The starting design was a nanobody (VHH) directed at a DUF2490 domain-containing protein from Flectobacillus. The target sequence may represent a single domain of that protein.

Target: MRFKIILCTLWVCTCCCAQAQNYNHSSIWTRFALQKKIYKSFEINLEYQYRRQNDYRNTFFNPTALPLMEAYRLGLVHRGQNLVVSLFPSFFHSYQLYAKTSDFSKKDRWEFRPFLMAEWIHSLSPKWLVRLRGGYEYRLFKNDGDAWNESQGRARLRGQLRYILNTQNNLFISEELLENMTPHIPANTFSQNQTYLGYSHNFSPHFTIETGYMWNHRQRSSLIEFDEEHSIQAHFIVRL

Starting nanobody: EVQLVESGGGLVQAGGSLRLSCVASGIFLSTRTMAWYRQPPGNERDWVATIFKDELNYADSVKGRFTVSRDNAKNTLYLQMNSLEPEDTATYYCWDRLYEIWGQGTLVTVSS

The predicted pose of the binder on its target:
């Protein structure tokens, strides 16, 4: 309490100018992915993702209270020697993030998002892998009841470090930066950065579950509002 | 297609030698962490050996008897098995760490 009051007075002079606002919330992400080799080094991916969020009016500790998002992805993936190139036309239905009262006036949002990415994978040692992924998203939007009339470009860059415990178990940490760019750059050029801590278990050559924790730091177009999403994630991956 | 194909398994007398091969396609072995595993009848897969560049690691049970190597020109991983014992009876698999791909396996039977 005393430490909190002292920090409050020192930083409240800066923060009392109301220059920035942070909204903390929790969520759960569940992803299902089906991967099938089709020809030589090419593979098709089908994915479904469902996200839920807490109700900020109630408790942070129930990340299942409200729907957040559904995602449908179809991917064509080429696996080269150390480079994976993929194209993911994706469709999203967002129920919107609810972090404050005015957020409840937002309509549902739909997005069509072709996403092109390349991932370079390198072994540092028998147990350590590095993955570097870059990509570009072209995002087409509409709000419920409106026409498809908004579009926006976004670039992404992810670094990941993996520790291979054995053939079944991997630990990893990643950082991803998302920057809004052409076409139609919004007021906030920074979009978000994501810190992820993950664990992967291979039950068989055909079935993997990944679980983890993500901290997502996202800037709103107001430039002074930030959403701090804390998510637990589960990813179910089937390889055919 | 990225795949690994093992061969060279068979029946051998205790004290004998055998060389297993793992031919890779769609990947180059020269920069990869590759491993040999074995699965004794009715048991789980056990680690045998790992190779990464010039770094070689062996399970204690096979040290001094088994040698892993590769031929980059043939894109082939080898496991030289000497002084074979009946306990070495298993299906042997090669494994690529980067894409986590297994071969189909090759059976080694060591008779008394």
């Amino acid at each position: 309490m005393r430490f909190k009051i002292i920090l409050c007075t020192l930083w409240v002079c800066t923060c009392c100018c109301a220059q920035a606002q942070n909204y903390n919330h929790s969520s759960i992400w569940t992803r299902f992915a089906l991967q099938k080799k089709i020809y030589k080094s090419f593979e098709i991916n089908l994915e479904y993702q469902y996200r839920r969020q807490n109700d900020y009016r109630n408790t942070f500790f129930n990340p299942t209270a409200l729907p957040l998002m559904e995602a449908y992805r179809l991917g064509l993936v080429h696996r080269g020697q150390n480079l994976v190139v993929s194209l993911f036309p994706s469709f999203f239905h967002s129920y919107q993030l609810y972090a404050k009262t005015s957020d409840f006036s937002k309509k549902d949002r739909w997005e069509f998002r072709p996403f092109l990415m390349a991932e370079w994978i390198h072994s540092l040692s028998p147990k350590w892998l590095v993955r570097l992924r870059g990509g570009y998203e072209y995002r087409l939007f509409k709000n419920d009841g409106d026409a498809w009339n908004e579009s926006q470009g976004r670039a992404r860059l992810r670094g990941q470090l993996r520790y291979i415990l054995n053939t079944q178990n991997n630990l990893f940490i990643s950082e991803e930066l998302l920057e809004n760019m052409t076409p139609h750059i919004p007021a906030n050029t920074f979009s978000q950065n994501q810190t992820y801590l993950g664990y992967s278990h291979n039950f068989s050559p055909h079935f993997t579950i990944e679980t983890g924790y993500m901290w997502n730091h996202r800037q709103r177009s107001s430039l002074i509002e930030f959403d701090e999403e804390h998510s637990i994630q589960a990813h179910f991956i089937v390889r055919l | 297609e990225v795949q690994l194909v093992e061969s060279g398994g068979g029946l051998v007398q205790a004290g004998g030698s055998l060389r297993l091969s793992c031919v890779a396609s769609g990947i180059f072995l020269s920069t990869r962490t590759m491993a040999w595993y074995r699965q004794p009848p009715g048991n789980e897969r056990d680690w045998v050996a790992t190779i990464f560049k010039d770094e070689l690691n062996y399970a204690d049970s096979v040290k001094g008897r088994f040698t892993v190597s590769r031929d980059n020109a043939k894109n082939t991983l080898y496991l030289q098995m000497n002084s074979l014992e009946p306990e070495d009876t298993a299906t042997y698999y090669c494994w690529d760490r980067l894409y986590e791909i297994w071969g189909q396996g090759t059976l080694v039977t060591v008779s008394s």

Residues are numbered sequentially along each chain, rather than by an antibody scheme. All structures here were computed, and all binding outcomes were predicted from those models rather than measured.

The binder's CDR3 lay across target strands and their adjoining loops, with R97 at target P126 and I164, L98 at I121, Y99 at G80, V84 and I121, and E100 at N170. From CDR1, F28 and R32 met target Q81, while T33 joined F52 and E55 of CDR2 around the target loop bearing P126. Binder Y37, W95 and W102 gathered at target T167, and E1 rested against target K40.

## Trial 1: Y99F

Y99F removed the hydroxyl from a CDR3 tyrosine that hydrogen-bonded to the backbone of target G80 and lay against V84 and I121. The variant was predicted to bind more weakly than the starting design, and it was set aside. Its placement on the target was uncertain, so no new contacts could be read. Since phenylalanine keeps the ring, the hydroxyl's bond to G80 probably mattered.

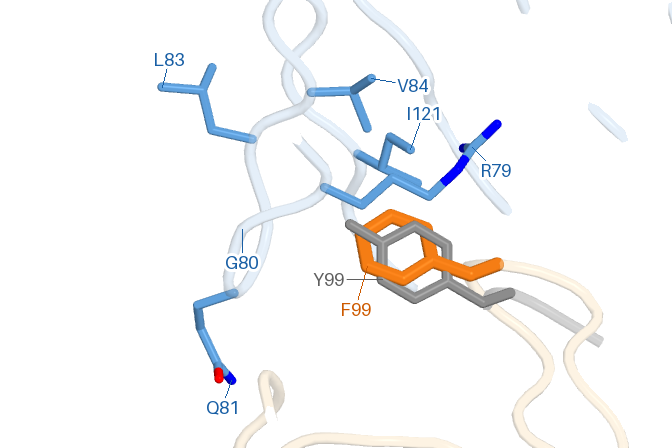
Y99F near target G80, V84 and I121, with the old side chain in gray, the new one in orange and target residues in blue. Only one of the repeated predictions is pictured each time, with dashes for its possible hydrogen bonds; the discussion ignores those that don't recur across predictions.

## Trial 2: L98N

L98N put a polar amide in place of a CDR3 leucine that touched target I121. With it in place, the binder appeared in the model to outbind the starting design, and this became the best design so far. N98 kept the I121 contact, reached target L129 and formed a hydrogen bond to S123. Asparagine is close to leucine in size, so it probably filled similar space while giving the serine a polar partner.

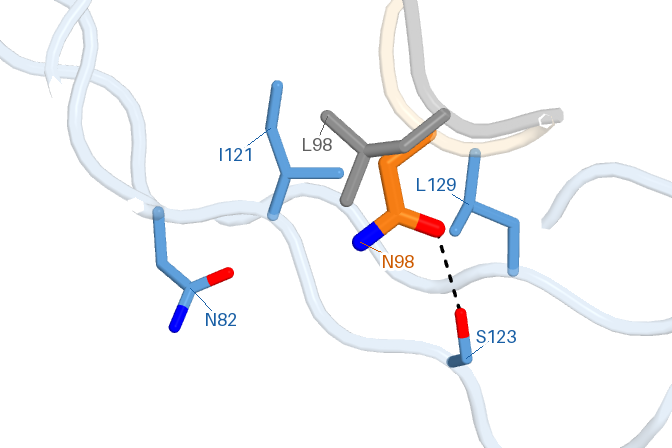
L98N beside target I121, S123 and L129.

## Trial 3: F28T

F28T shortened a CDR1 residue that leaned on target Q81 and hydrogen-bonded to it through the binder's backbone. Predicted binding was about as tight as for the best design so far, and F28 stayed. T28 made a side-chain hydrogen bond to Q81 in place of the earlier contacts, which suggested a roughly even trade.

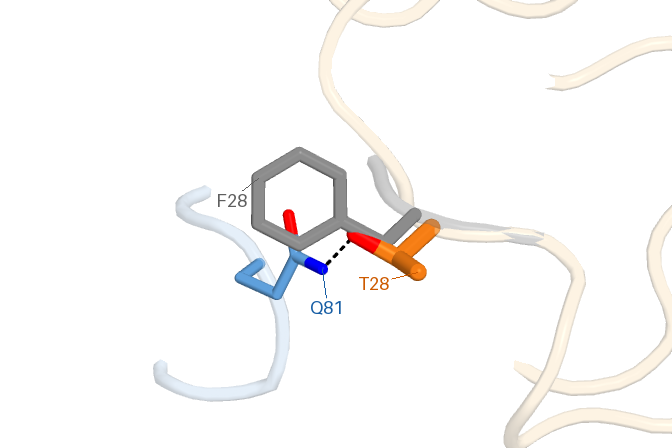
F28T beside target Q81.

## Trial 4: Y99L

Y99L placed a branched aliphatic side chain where the binder's tyrosine had met target G80, V84 and I121. If tested, it was expected to come out far behind the best design so far, and it was dropped. The model could not settle on a binding arrangement. Leucine offers neither a flat ring nor a hydroxyl, so hydrophobicity alone seemed insufficient here.

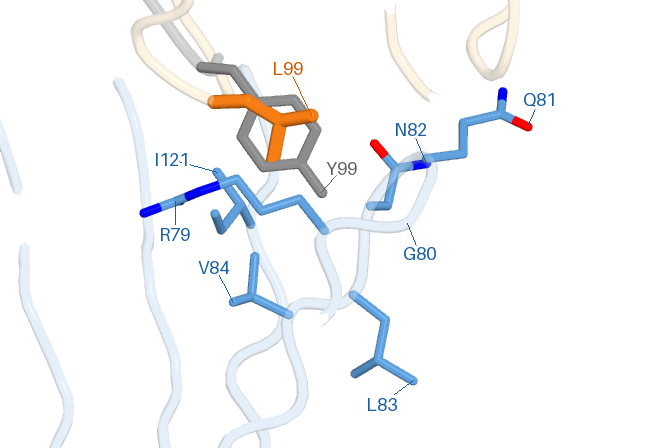
Y99L with target G80, V84 and I121 nearby.

## Trial 5: Y99Q

Y99Q offered a flexible amide in place of the tyrosine that bonded to target G80 and covered V84 and I121. The variant was predicted to show much weaker binding than the best design so far and was not kept. No reliable pose emerged. Glutamine can donate a hydrogen bond, but it presumably could not reproduce the ring's reach and nonpolar surface.

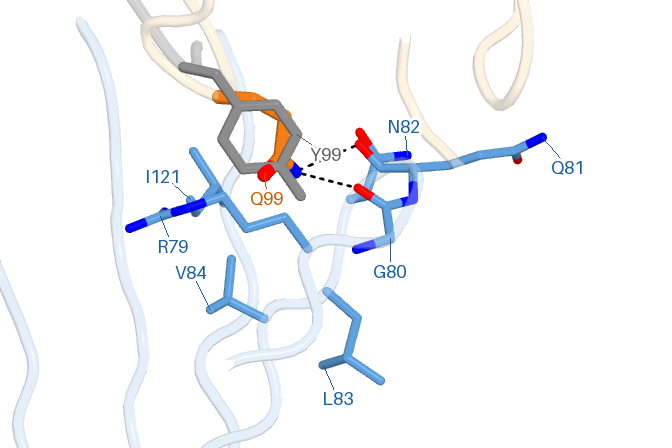
Y99Q among target G80, Q81, V84 and I121.

## Trial 6: N98S/Y99D

N98S/Y99D shortened neighboring CDR3 residues. N98 had contacted target I121, L129 and S123, and Y99 had contacted G80, V84 and I121. With both substitutions, the modelled binder fell far short of the best design so far, and neither was kept. Its position on the target was unresolved. A charged aspartate would plausibly suit the valine and isoleucine poorly, but its effect could not be separated from that of the serine.

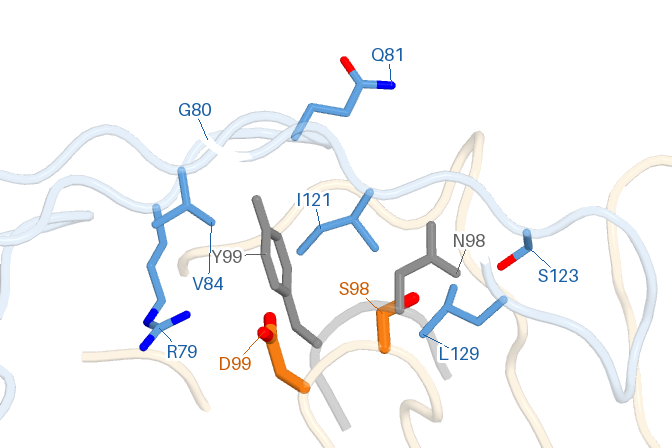
N98S/Y99D near target G80, V84, I121, S123 and L129.

## Trial 7: I27Y/F28E

I27Y/F28E added an aromatic ring and a negative charge to CDR1. I27 had only grazed target Q81, whereas F28 lay against it and bonded to it through the backbone. The pair was predicted to bind far more loosely than the best design so far and was discarded. There was no trustworthy pose, so contacts could not explain the loss, and either substitution or both could have caused it.

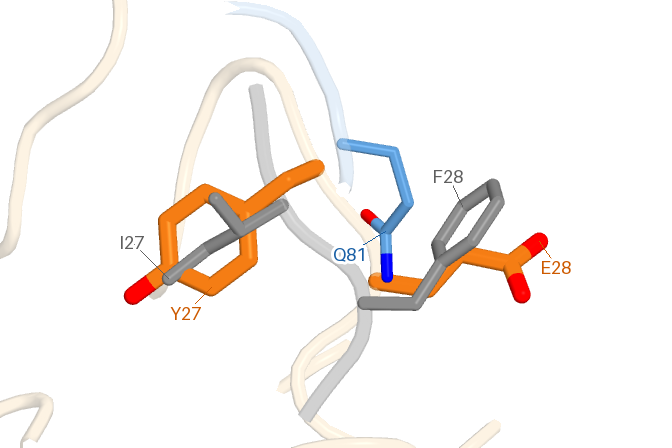
I27Y/F28E near target Q81, with the variant laid onto the earlier design's pose.

## Trial 8: F28Y

F28Y added a hydroxyl to the binder ring that rested on target Q81. In a test, this variant was expected to come out about level with the best design so far, so F28 again stayed. Y28 preserved both the ring contact and the backbone hydrogen bond to Q81. The hydroxyl apparently found nothing to add.

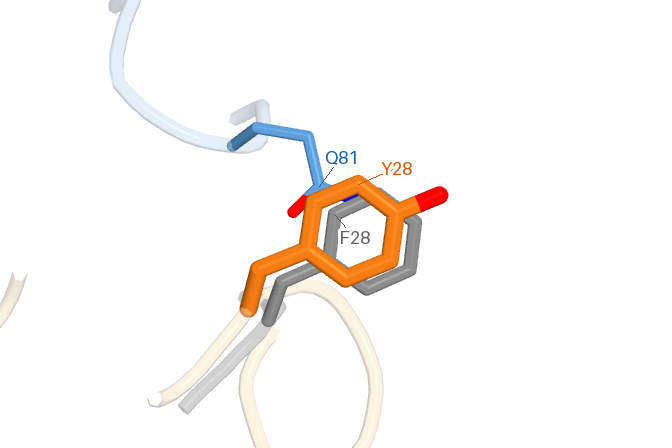
F28Y next to target Q81.

## Trial 9: N98Y/Y99T

N98Y/Y99T moved the tyrosine one place along CDR3, replacing the asparagine at target I121, S123 and L129 and leaving threonine where the ring had met G80, V84 and I121. The variant's predicted binding was much weaker than that of the best design so far, and it was rejected. It could not be placed with confidence. A neighboring tyrosine seemed unable to stand in for Y99, although Y98 may also have done harm of its own.

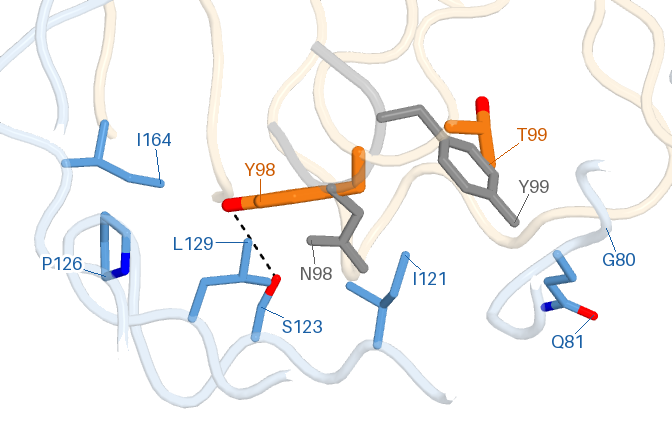
N98Y/Y99T near target G80, I121, S123 and L129.

## Trial 10: R97M

R97M exchanged a charged CDR3 side chain for an uncharged, flexible one. The arginine had hydrogen-bonded to the backbone of target P126 and touched P126 and I164. With methionine in place, the binder appeared in the model to outbind the best design so far by a wide margin, and R97M was carried forward alongside L98N.

M97 gave up the hydrogen bond but kept both packing partners and added target S123, K127 and L129. Binder W95 also gained contact with I164. Methionine probably fitted the nonpolar surface of proline, leucine and isoleucine better, and it avoided a positive charge near K127. A hydrogen bond can be worth surrendering when the group that makes it suits its surroundings poorly.

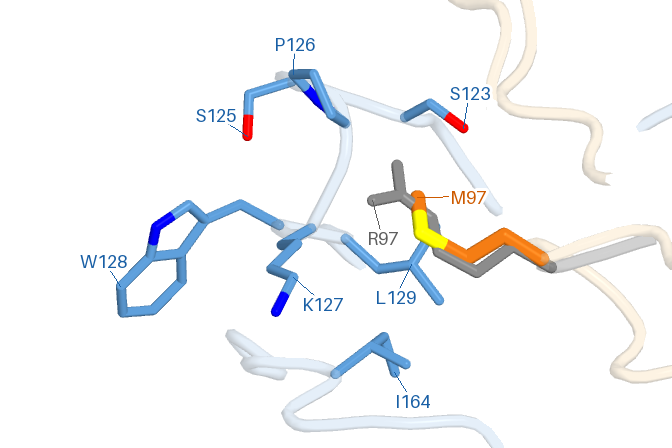
R97M among target S123, P126, K127, L129 and I164.

## Trial 11: W95Y

W95Y reduced the size of the CDR3 aromatic residue that now covered target I164 and T167. It was predicted to bind far more loosely than the best design so far, so W95 was retained. Y95 kept T167 but lost I164. Binder M97 lost target S123 and K127, and binder G26 lost a backbone hydrogen bond to Q81, although R32 gained a bond to target N82. The broader tryptophan ring probably both covered I164 and supported the fit of M97.

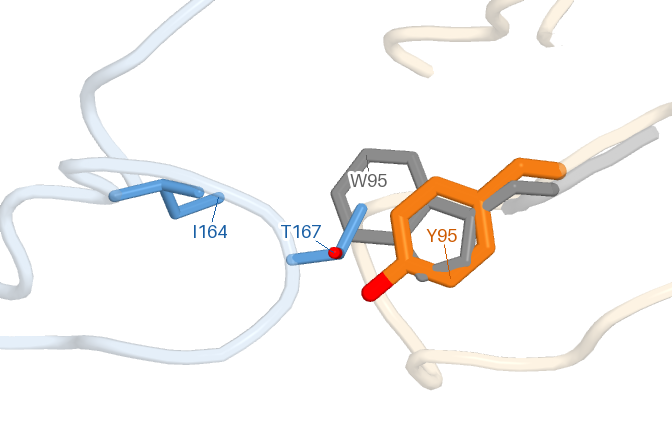
W95Y beside target I164 and T167.

## Trial 12: Y99N

Y99N put a short amide in place of the tyrosine spanning target G80, V84 and I121. If tested, it was expected to land far behind the best design so far, and Y99 stayed. N99 merely brushed G80 and Q81. The backbone bonds from binder G26 and F28 to Q81 disappeared, as did the contact of M97 with S123, while R32 gained a bond to target N82. Asparagine was probably too short for this site, and the wider losses suggested that Y99 helped seat CDR1 as well.

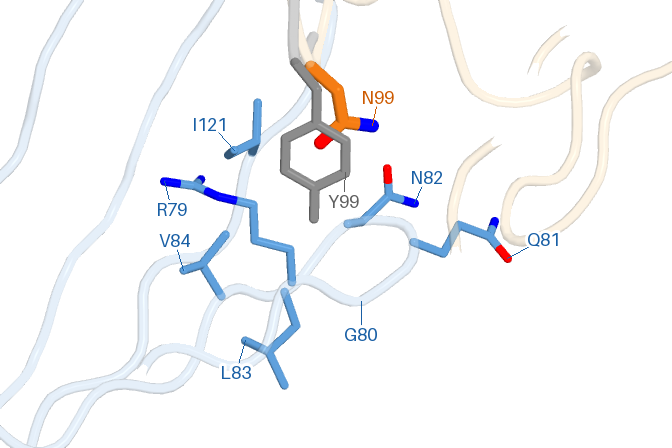
Y99N near target G80, Q81, V84 and I121.

## Trial 13: F28N/E100Q

F28N/E100Q introduced amides into CDR1 and CDR3. F28 had lain against target Q81 with a backbone hydrogen bond to it, and E100 by now hydrogen-bonded to target N170 and N202. The variant was predicted to show stronger binding than the best design so far, and both substitutions were carried forward.

Q100 kept the bonds to both asparagines, N28 made only marginal contact with Q81, and the G26 backbone bond to Q81 was lost. These contacts did not explain the gain. A neutral glutamine may cost less to bury than glutamate, but neither substitution was tried alone, so the credit belonged to the pair.

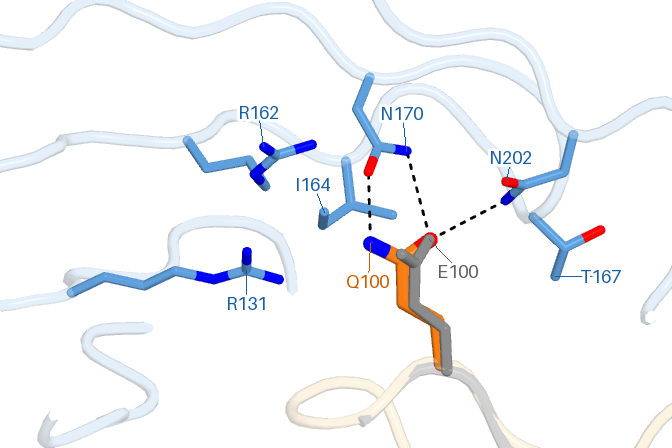
E100Q near target T167, N170 and N202.

## Trial 14: T33D

T33D introduced a negative charge in CDR1. By this stage T33 bonded through its backbone to target S123, bonded through its side chain to the backbone of S125, and touched P126. With aspartate there, the modelled binder greatly underperformed the best design so far, and T33 was kept.

D33 hydrogen-bonded to S123 but lost S125 and P126, and binder E55 also lost P126. Binder E1 rearranged its contacts around target K37, K40 and S41, and N28 gained a backbone bond to Q81. A carboxylate probably could not replace threonine's combination of a hydroxyl and a methyl group against this loop.

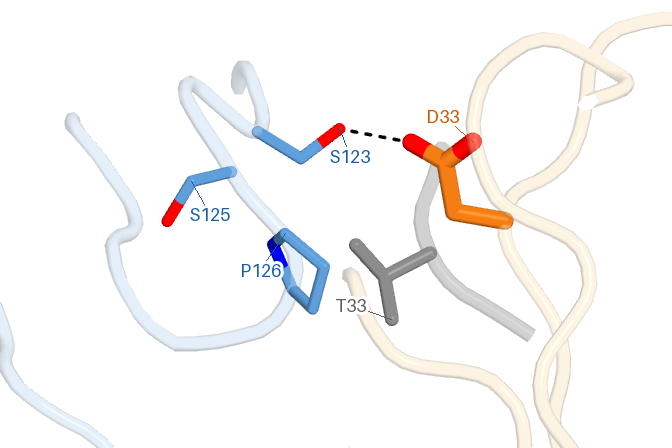
T33D beside target S123, S125 and P126.

## Trial 15: T33G

T33G removed the side chain from the binder threonine that engaged target S123, S125 and P126. Binding was predicted to be looser than for the best design so far, and the substitution was not adopted. G33 scarcely reached S123. Binder M97 gained contacts with target S125 and W128, while Q100 lost its bond to N202. Both replacements at position 33 lost S125 and P126, which pointed to threonine's fit there, and the milder penalty for glycine suggested that a gap was easier to accept than a charge.

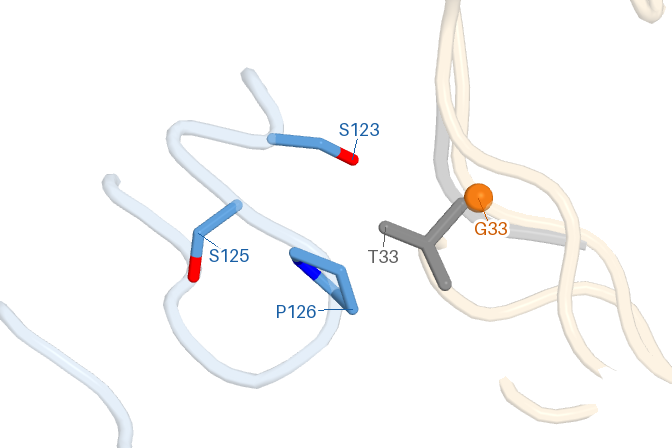
T33G with target S123, S125 and P126.

## The final design

The best design overall came from trial 13 and carried F28N/R97M/N98 in place of the original F28, R97 and L98, together with E100Q. It was predicted to bind far better than the starting design, and its modelled interface was confident.

Final nanobody: EVQLVESGGGLVQAGGSLRLSCVASGINLSTRTMAWYRQPPGNERDWVATIFKDELNYADSVKGRFTVSRDNAKNTLYLQMNSLEPEDTATYYCWDMNYQIWGQGTLVTVSS

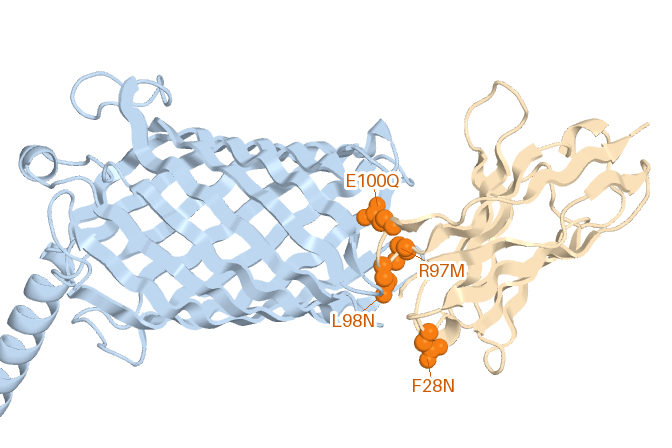
The whole final complex, with the target in pale blue, the binder in pale orange and the side chains that differ from the start as orange spheres.

## What this target wants from a binder

The predictions favored an interface centered on CDR3. They called for tyrosine at binder position 99, with a ring for target V84 and I121 and a hydroxyl for the G80 backbone. They favored methionine over arginine at 97, against P126, L129 and I164, and the broad ring of tryptophan at 95, over I164 and T167. At 98 they preferred asparagine, a compact polar residue able to bond to S123, and at 33 threonine, fitted against S125 and P126.

Glutamine at 100, bonding to target N170 and N202, was favored in combination with N28. Position 28 was otherwise fairly permissive, accepting threonine or tyrosine with little predicted change. Binder E1, R32, Y37, F52, E55 and W102 also contacted the target in the final model but were never varied.

The predictions argued against replacing Y99, shrinking W95 to tyrosine, putting aspartate or glycine at 33, and introducing I27Y/F28E together.